Tuning an antibody against Cryptosporidium Elongin-C

Target, Elongin-C from Cryptosporidium: MSENKAEEKLKYVTLISQEGDEFQVETRLTKHIPTLDEKQIKNKTITFDFITSKHMKRVIEYLEFKDNYISRKNNENINFNVDEDEALDLLIIADKLGL

Starting antibody Fv, with heavy chain (HC) and light chain (LC) each numbered sequentially: VH: EVQLQQSGAELVRPGALVKLSCKASGFKYPKMPMHWVKQRPEQGLEWIGRINLGDGKTIYDPKFQGKASITADTSSNTAYLQLSSLTSEDTAVYYCARRNPIEESEIDIYWGQGTSVTVSS VL: DIQMTQSPASLSVSVGETVTITCRASENILESVAWYQQKQGKSPQLLVYAADILADGVPSRFSGSGSGTQYSLKINSLQSEDFGNYYCQHSYNTPSWTFGGGTKLEIK

The predicted pose of the binder on its target:
């Protein structure tokens, strides 16, 4: 994370929602989606026809949370909050992504 | 086979109204948004707007609000561009265009052949 | 709105030369850039998307690059069929498409 970041050029992948909206995310976040293969990541654009734009924003927030959690130091208590009205939908999406 | 087939050329009078069509076939994601783009003679490309074929929502460039109306018939996979109160500034080729990811990780954007609209007094 | 400034507006070059066309965005667009070729009387054709991914069937003499606010399309060893107009486009953080002003590539 930290020692190579200043010298490394950031790269992005486009996630496309069910509605066809584009969401650019840093490529390293895709490492947290085990159902993706190298071909999908290499081509830098991935369509998820089961994820609405609203839920895509939440998925990206979770991926950022997970990426940050893995790189954190001890003693920090950070939780990812899920609202009751979205919980079932996000659980189904997480299952399909292998999260 | 992926295709975007646009309607034929139009020669119309100032103040008139014209409705252009774009029929899509062969797309993996048939509800992906359809975009409309204007190109005046020897000029660049101007985005007009799009329609989401899944829910019918439209979004327009502010320059075309009041000028352009985008609709769709999902049963025929056809999008329409209506232009009203035509002036010589509306003389252009009008394209439809749409994303077609060939595989989940690839993007290819297809363009129709264009429809020429000539506004002549 | 995020503007795209494309340069040069025109180029006169010979077959076999290398050409670079540049687009600058007014804000960081996170590589949400596509490049199109348009030959006279034809619709635009996608060359590059996501700043540096070649579209299917595009010859390898074309390449895209860039990050942040600055992006380029490079054509190595120019061929006679490469003359025409080129456009950059972004769709960053918007459902809309924003095109650069275009570059006319002419034979010298």
């Amino acid at each position: 994370m930290s020692e190579n970041k200043a010298e490394e050029k950031l790269k992005y992948v486009t996630l496309i929602s069910q509605e066809g909206d584009e969401f650019q995310v840093e490529t390293r976040l895709t490492k947290h989606i085990p159902t993706l293969d190298e071909k999908q990541i290499k081509n830098k654009t991935i369509t998820f026809d089961f994820i609405t734009s609203k839920h895509m924003k939440r998925v990206i927030e979770y991926l950022e949370f997970k990426d940050n959690y893995i790189s954190r130091k001890n003693n920090e208590n950070i939780n990812f909050n899920v609202d009751e009205d979205e919980a079932l939908d996000l659980l189904i999406i997480a299952d399909k992504l292998g999260l | 086979e992926v295709q975007l087939q646009q309607s034929g050329a139009e020669l119309v009078r100032p103040g008139a109204l014209v409705k252009l069509s774009c029929k899509a076939s062969g797309f993996k994601y048939p509800k992906m948004p359809m975009h409309w783009v204007k190109q005046r003679p020897e000029q660049g490309l101007e985005w007009i707007g799009r329609i989401n074929l899944g829910d019918g929502k439209t979004i327009y460039d502010p320059k075309f609000q009041g000028k352009a109306s985008i609709t769709a018939d999902t049963s025929s996979n056809t999008a329409y561009l209506q232009l009203s109160s035509l002036t010589s500034e509306d003389t252009a080729v009008y394209y439809c265009a749409r994303r077609n990811p060939i595989e989940e990780s690839e993007i290819d954007i297809y363009w129709g052949q264009g429809t020429s609209v000539t506004v002549s007094s | 709105d995020i503007q795209m400034t494309q340069s040069p507006a025109s180029l006169s070059v010979s077959v076999g030369e290398t050409v670079t066309i540049t687009c600058r965005a007014s804000e960081n667009i996170l590589e949400s850039v596509a490049w199109y070729q348009q030959k006279q009387g034809k619709s635009p054709q996608l060359l590059v998307y996501a700043a540096d991914i070649l579209a299917d069937g595009v010859p390898s003499r074309f390449s895209g690059s860039g990050s942040g606010t600055q992006y380029s399309l490079k054509i190595n060893s120019l061929q006679s069929e490469d003359f025409g107009n080129y456009y950059c486009q972004h769709s960053y953080n918007t459902p809309s498409w924003t095109f650069g002003g275009g570059t006319k590539l002419e034979i010298k």

All structures and binding effects here are computed, and would take experiments to confirm.

Step 1. What happens with P to S at HC position 101? This CDR-H3 proline only grazes target T47.

Prediction: The effect is negative against the starting design, which remains the reference, our best design so far. No reliable pose emerges, perhaps because proline's rigidity helps shape the loop.

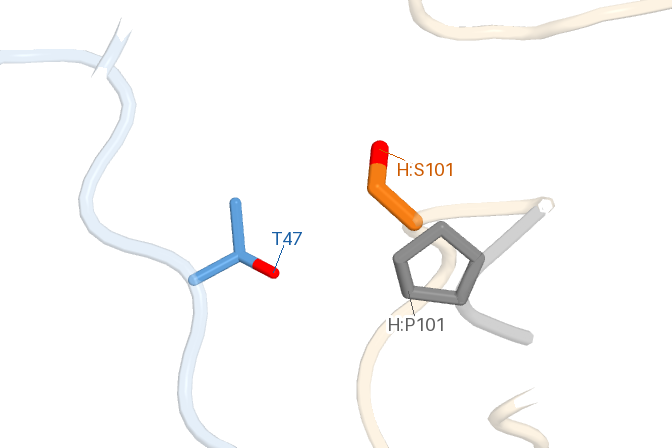
HC P to S at position 101, overlaid on the reference pose near target T47, with the old side chain gray, the new one orange and target residues blue. Dashes in these pictures mark polar contacts in a single prediction; only those that persist from model to model count as bonds in the text.

Step 2. How about Y to V at LC position 92, in CDR-L3? The tyrosine rests against target Q24.

Prediction: The effect is positive, and this becomes the reference. Valine hardly reaches Q24, so the ring seems dispensable, though the contacts don't explain the gain.

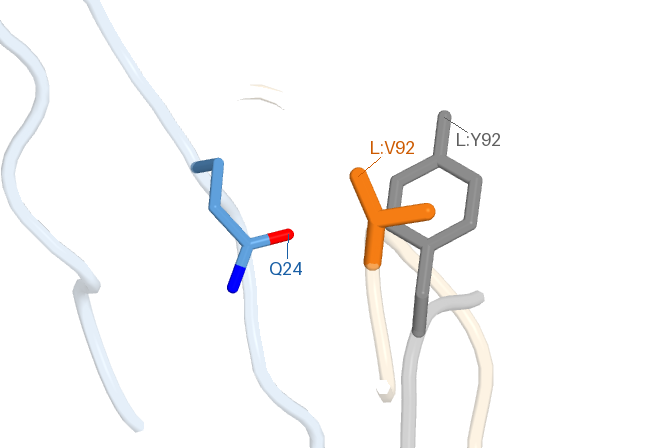
LC Y to V at position 92, beside target Q24.

Step 3. What does R to T at HC position 99 do? This CDR-H3 arginine lies against target E22 and forms a salt bridge with it.

Prediction: A strongly negative effect, with no dependable pose. Short, neutral threonine probably cannot replace the pairing with E22.

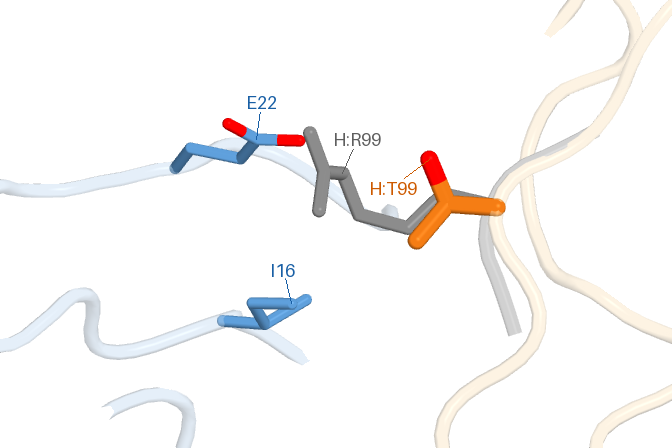
HC R to T at position 99, overlaid on the reference pose near target I16 and E22.

Step 4. What if the LC takes S to R at position 32 and Y to R at position 49? S32, in CDR-L1, packs and hydrogen-bonds with target Q24, while framework Y49 brushes target N43 and T45.

Prediction: Together they are strongly negative, leaving the pose uncertain. Two long, positive side chains near target K44 may bring crowding or repulsion, but either could be responsible.

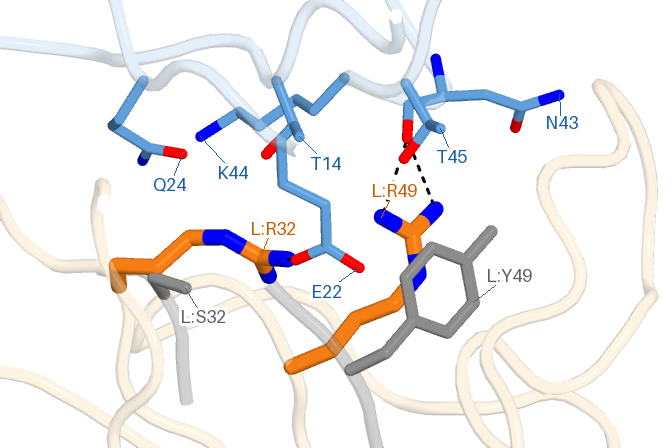
LC S to R at position 32 and Y to R at position 49, with target Q24, N43, K44 and T45.

Step 5. How do D to E at HC position 108 and Y to T at LC position 49 fare? D108, in CDR-H3, just reaches target T45, and Y49 lightly touches target N43 and T45.

Prediction: The effect is strongly negative, and no convincing complex forms. Both pairs that remove Y49 do badly, hinting that its ring matters, though neither isolates it.

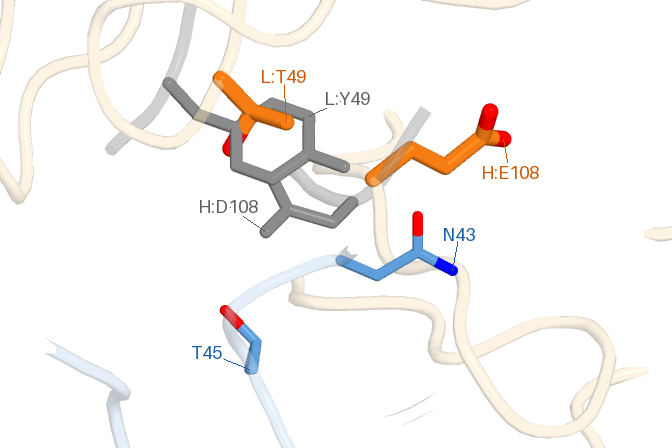
HC D to E at position 108 and LC Y to T at position 49, near target N43 and T45.

Step 6. What about V to P at LC position 92? The valine makes only glancing contact with target Q24.

Prediction: This mutation is strongly negative and yields no trustworthy pose. Unlike tyrosine and valine, proline restricts the backbone and lacks an amide hydrogen, which may distort CDR-L3.

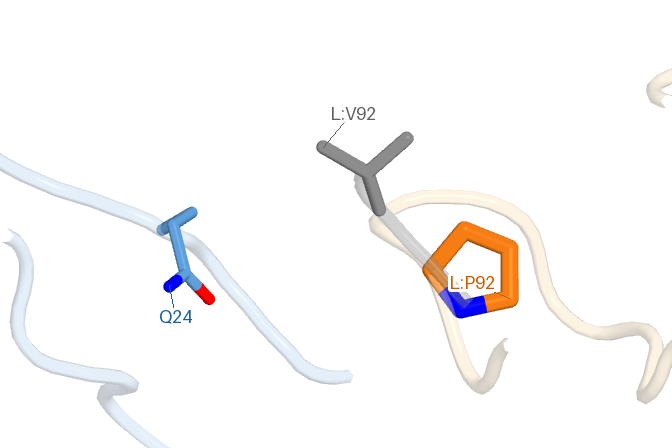
LC V to P at position 92, beside target Q24.

Step 7. What comes of R to K at HC position 99 with E to G at HC position 106, both in CDR-H3? R99 has its salt bridge to target E22, while E106 has no lasting target contact.

Prediction: The effect is positive, and both mutations enter the reference. K99 keeps the salt bridge, and G106 forms a backbone-to-backbone hydrogen bond with target T45. Hydrogen bonds also appear from HC E104, LC L30 and LC Y49 to target Q40, Q24 and N43, respectively. LC S32 loses its packing on target Q24, and LC S91 its bond to E22. Glycine may let the loop settle closer, but the credit belongs to the pair.

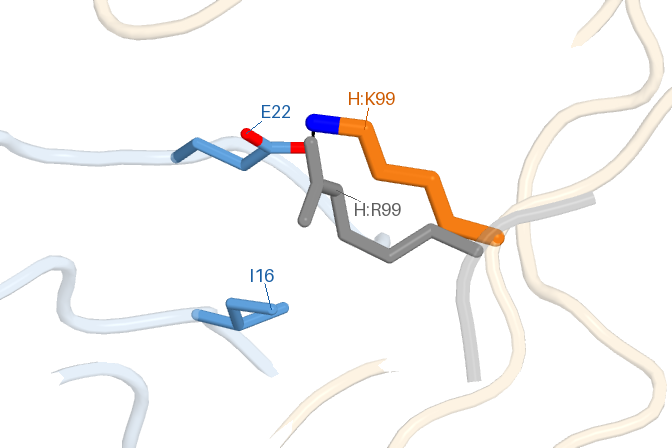
HC R to K at position 99, with target I16 and E22.

Step 8. What follows from N to D at HC position 52 and L to Y at LC position 30? N52, in CDR-H2, skims target E19. L30, in CDR-L1, packs against target Y12 and Q24 and has a backbone hydrogen bond to Q24.

Prediction: The combined effect is negative. D52 makes no stable contact, possibly repelled by E19. Y30 keeps the Y12 contact and the hydrogen bond but no longer packs on Q24. HC M32 and LC V92 also lose their packing against target I16 and T14, respectively.

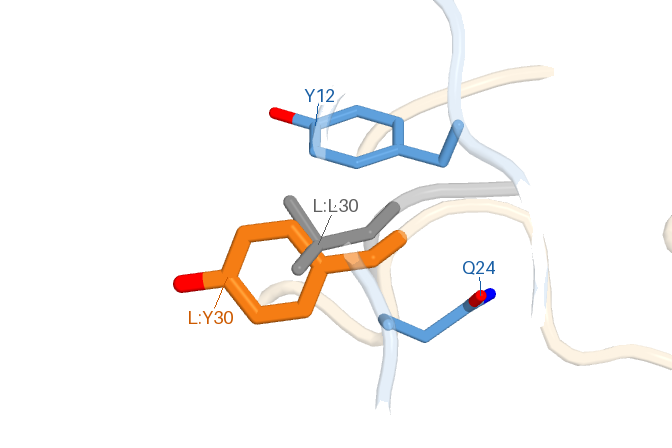
LC L to Y at position 30, with target Y12 and Q24.

Step 9. How does CDR-H3 respond to P to A at HC position 101 and I to F at HC position 107? P101 now sits against target T47, and I107 against target T45.

Prediction: The result is strongly negative, without a credible pose. Alanine could loosen the loop, as suspected for serine, or the phenyl ring could be too bulky.

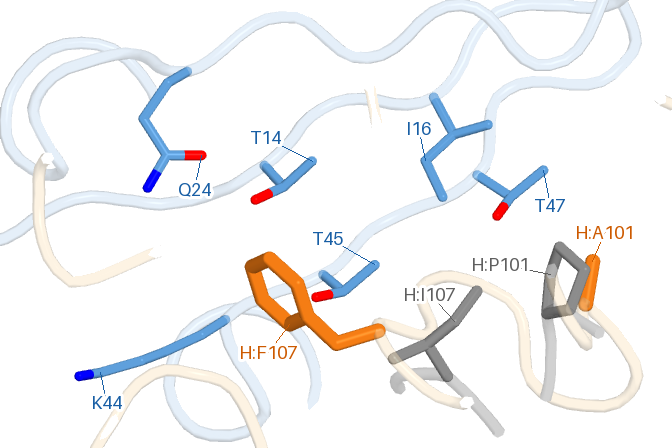
HC P to A at position 101 and I to F at position 107, overlaid on the reference pose near target T45 and T47.

Step 10. What does L to K at LC position 30 change? The leucine contacts target Y12 and Q24, hydrogen-bonding to the latter through the backbone.

Prediction: The effect is roughly neutral, so leucine stays. Like tyrosine, lysine keeps the Y12 contact and the hydrogen bond while giving up Q24 packing. That loss therefore seems unlikely to explain step 8 by itself.

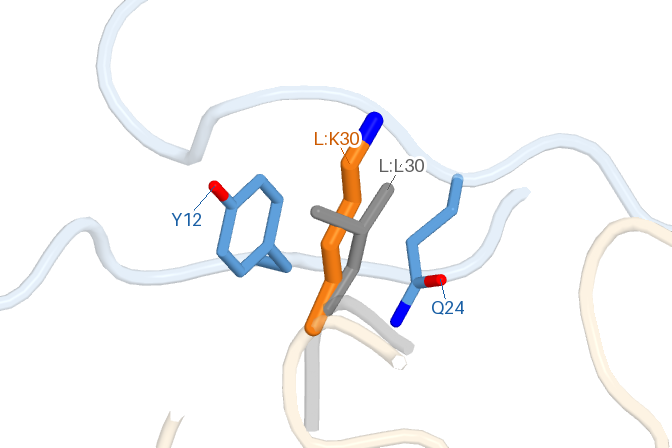
LC L to K at position 30, with target Y12 and Q24.

Step 11. What about E to P at HC position 104 with S to G at HC position 105, in CDR-H3? E104 packs against target Q40 and has a backbone hydrogen bond to it, with its charge close to acidic target D37. S105 touches Q40 and target N43, hydrogen-bonding to N43.

Prediction: The pair has a positive effect and joins the reference. P104 leans on target K39, and both new residues make backbone hydrogen bonds to N43. Relief of repulsion from D37 may help, as may a turn that suits proline and glycine.

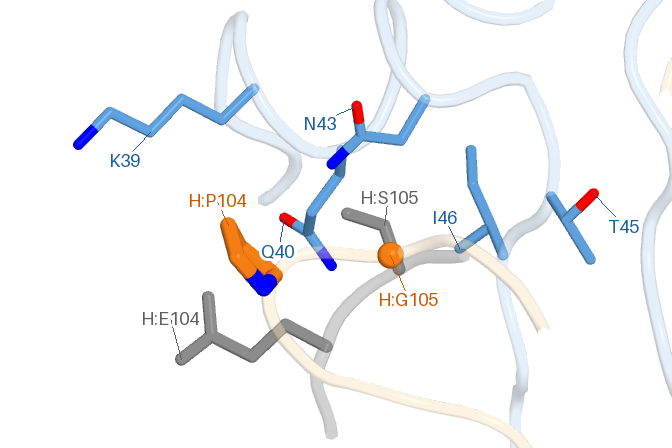
HC E to P at position 104 and S to G at position 105, near target K39, Q40 and N43.

Step 12. What happens with G to L at HC position 105 and S to R at LC position 91? G105 has its backbone bond to target N43, while S91, in CDR-L3, scarcely meets target E22.

Prediction: The effect is strongly negative, and the pose shifts. R91 gains a salt bridge to E22, but HC K99 stops packing there. L105 only brushes target N43, T45 and T47, and HC P104 loses its hold on target K39 and N43. Leucine may be too large where serine and glycine fit, or arginine may compete with K99.

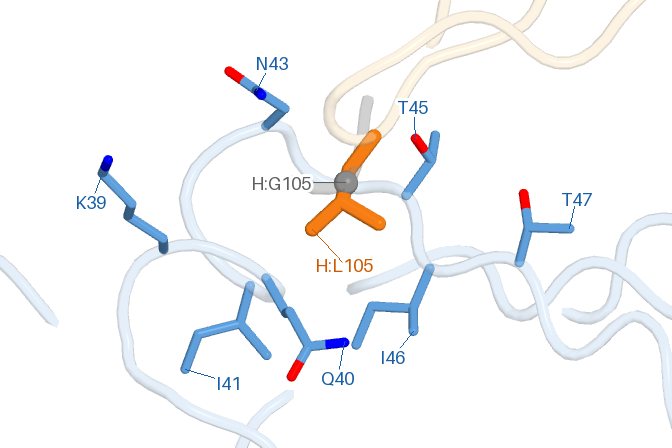
HC G to L at position 105, with target K39, N43, T45 and T47.

Step 13. How does N to K at HC position 52 fare? The asparagine sits at the edge of contact with target E19.

Prediction: Strongly negative, with no well-defined pose, despite the opposite charge nearby. The faint contact doesn't explain this. Given the aspartate in step 8, the site may prefer a compact, neutral residue.

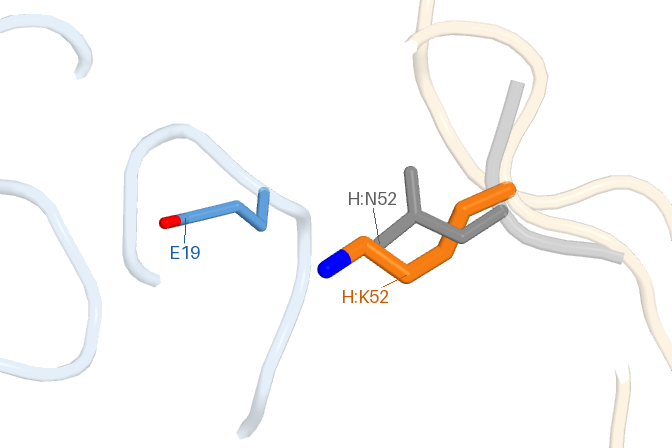
HC N to K at position 52, overlaid on the reference pose near target E19.

Step 14. What does G to N at HC position 106 do? The glycine's backbone hydrogen-bonds to that of target T45.

Prediction: A large negative effect follows. Asparagine loses that bond and merely grazes target N43. The original glutamate lacked the bond too, suggesting that a side chain here hinders close backbone pairing.

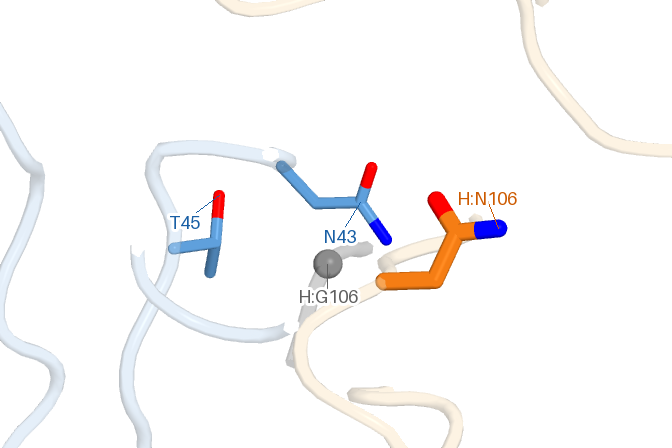
HC G to N at position 106, with target N43 and T45.

Step 15. What about N to E at HC position 100? This CDR-H3 asparagine has no consistent target contact.

Prediction: The effect is about neutral, and the reference stands. Glutamate also makes no steady contact, which probably explains the tolerance. Elsewhere, LC E31 gains packing and a salt bridge with target K11, without a net benefit.

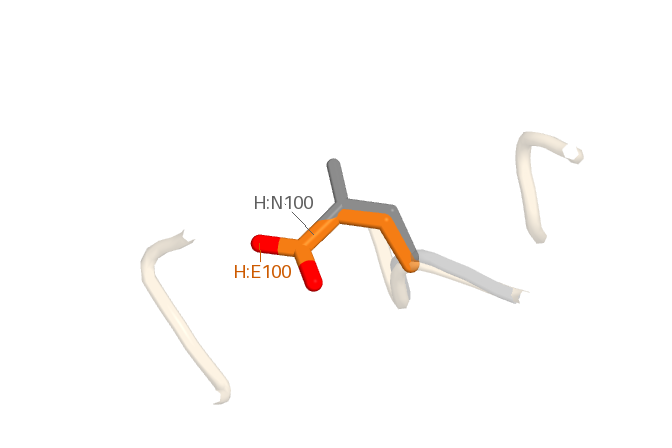
HC N to E at position 100, with no target residue close enough to draw.

The best design is the one from step 11: VH: EVQLQQSGAELVRPGALVKLSCKASGFKYPKMPMHWVKQRPEQGLEWIGRINLGDGKTIYDPKFQGKASITADTSSNTAYLQLSSLTSEDTAVYYCARKNPIEPGGIDIYWGQGTSVTVSS VL: DIQMTQSPASLSVSVGETVTITCRASENILESVAWYQQKQGKSPQLLVYAADILADGVPSRFSGSGSGTQYSLKINSLQSEDFGNYYCQHSVNTPSWTFGGGTKLEIK

It carries Y to V at LC position 92 and, in the HC, R to K at 99, E to P at 104, S to G at 105 and E to G at 106. Its predicted binding is far better than the start's, with moderate confidence in the interface.

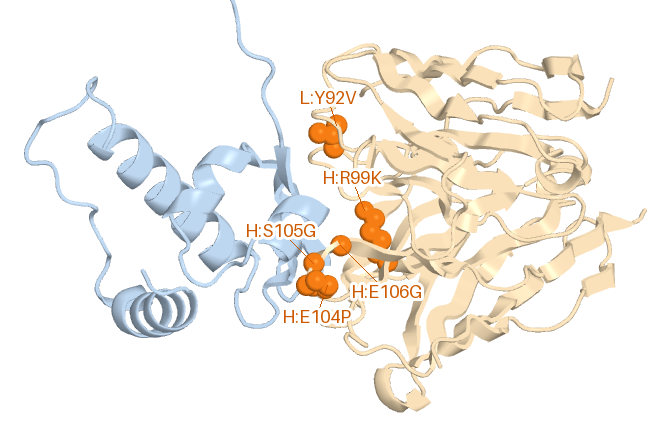
The final complex, with the target pale blue, the binder pale orange and side chains that differ from the start as orange spheres.

The predictions favor a long, positive side chain at HC 99 for target E22, and a CDR-H3 whose backbone can approach target N43 and T45. Proline at HC 104 with glycines at 105 and 106 supplies that, while HC P101 rests on target T47.

Several modelled contacts surround this core without having been varied. HC R50 pairs with target D21, and HC Y29 and M32 pack against target T47 and I16, respectively. Target K44 is held by acidic LC E31 and D52 and nonpolar LC A50 and I53.

The predictions also favor valine at LC 92, asparagine at HC 52 and, less certainly, tyrosine at LC 49, with some freedom at LC 30 and HC 100. They argue against proline at LC 92, added bulk at HC 105 or 106, and new positive charges justified only by a nearby acidic residue.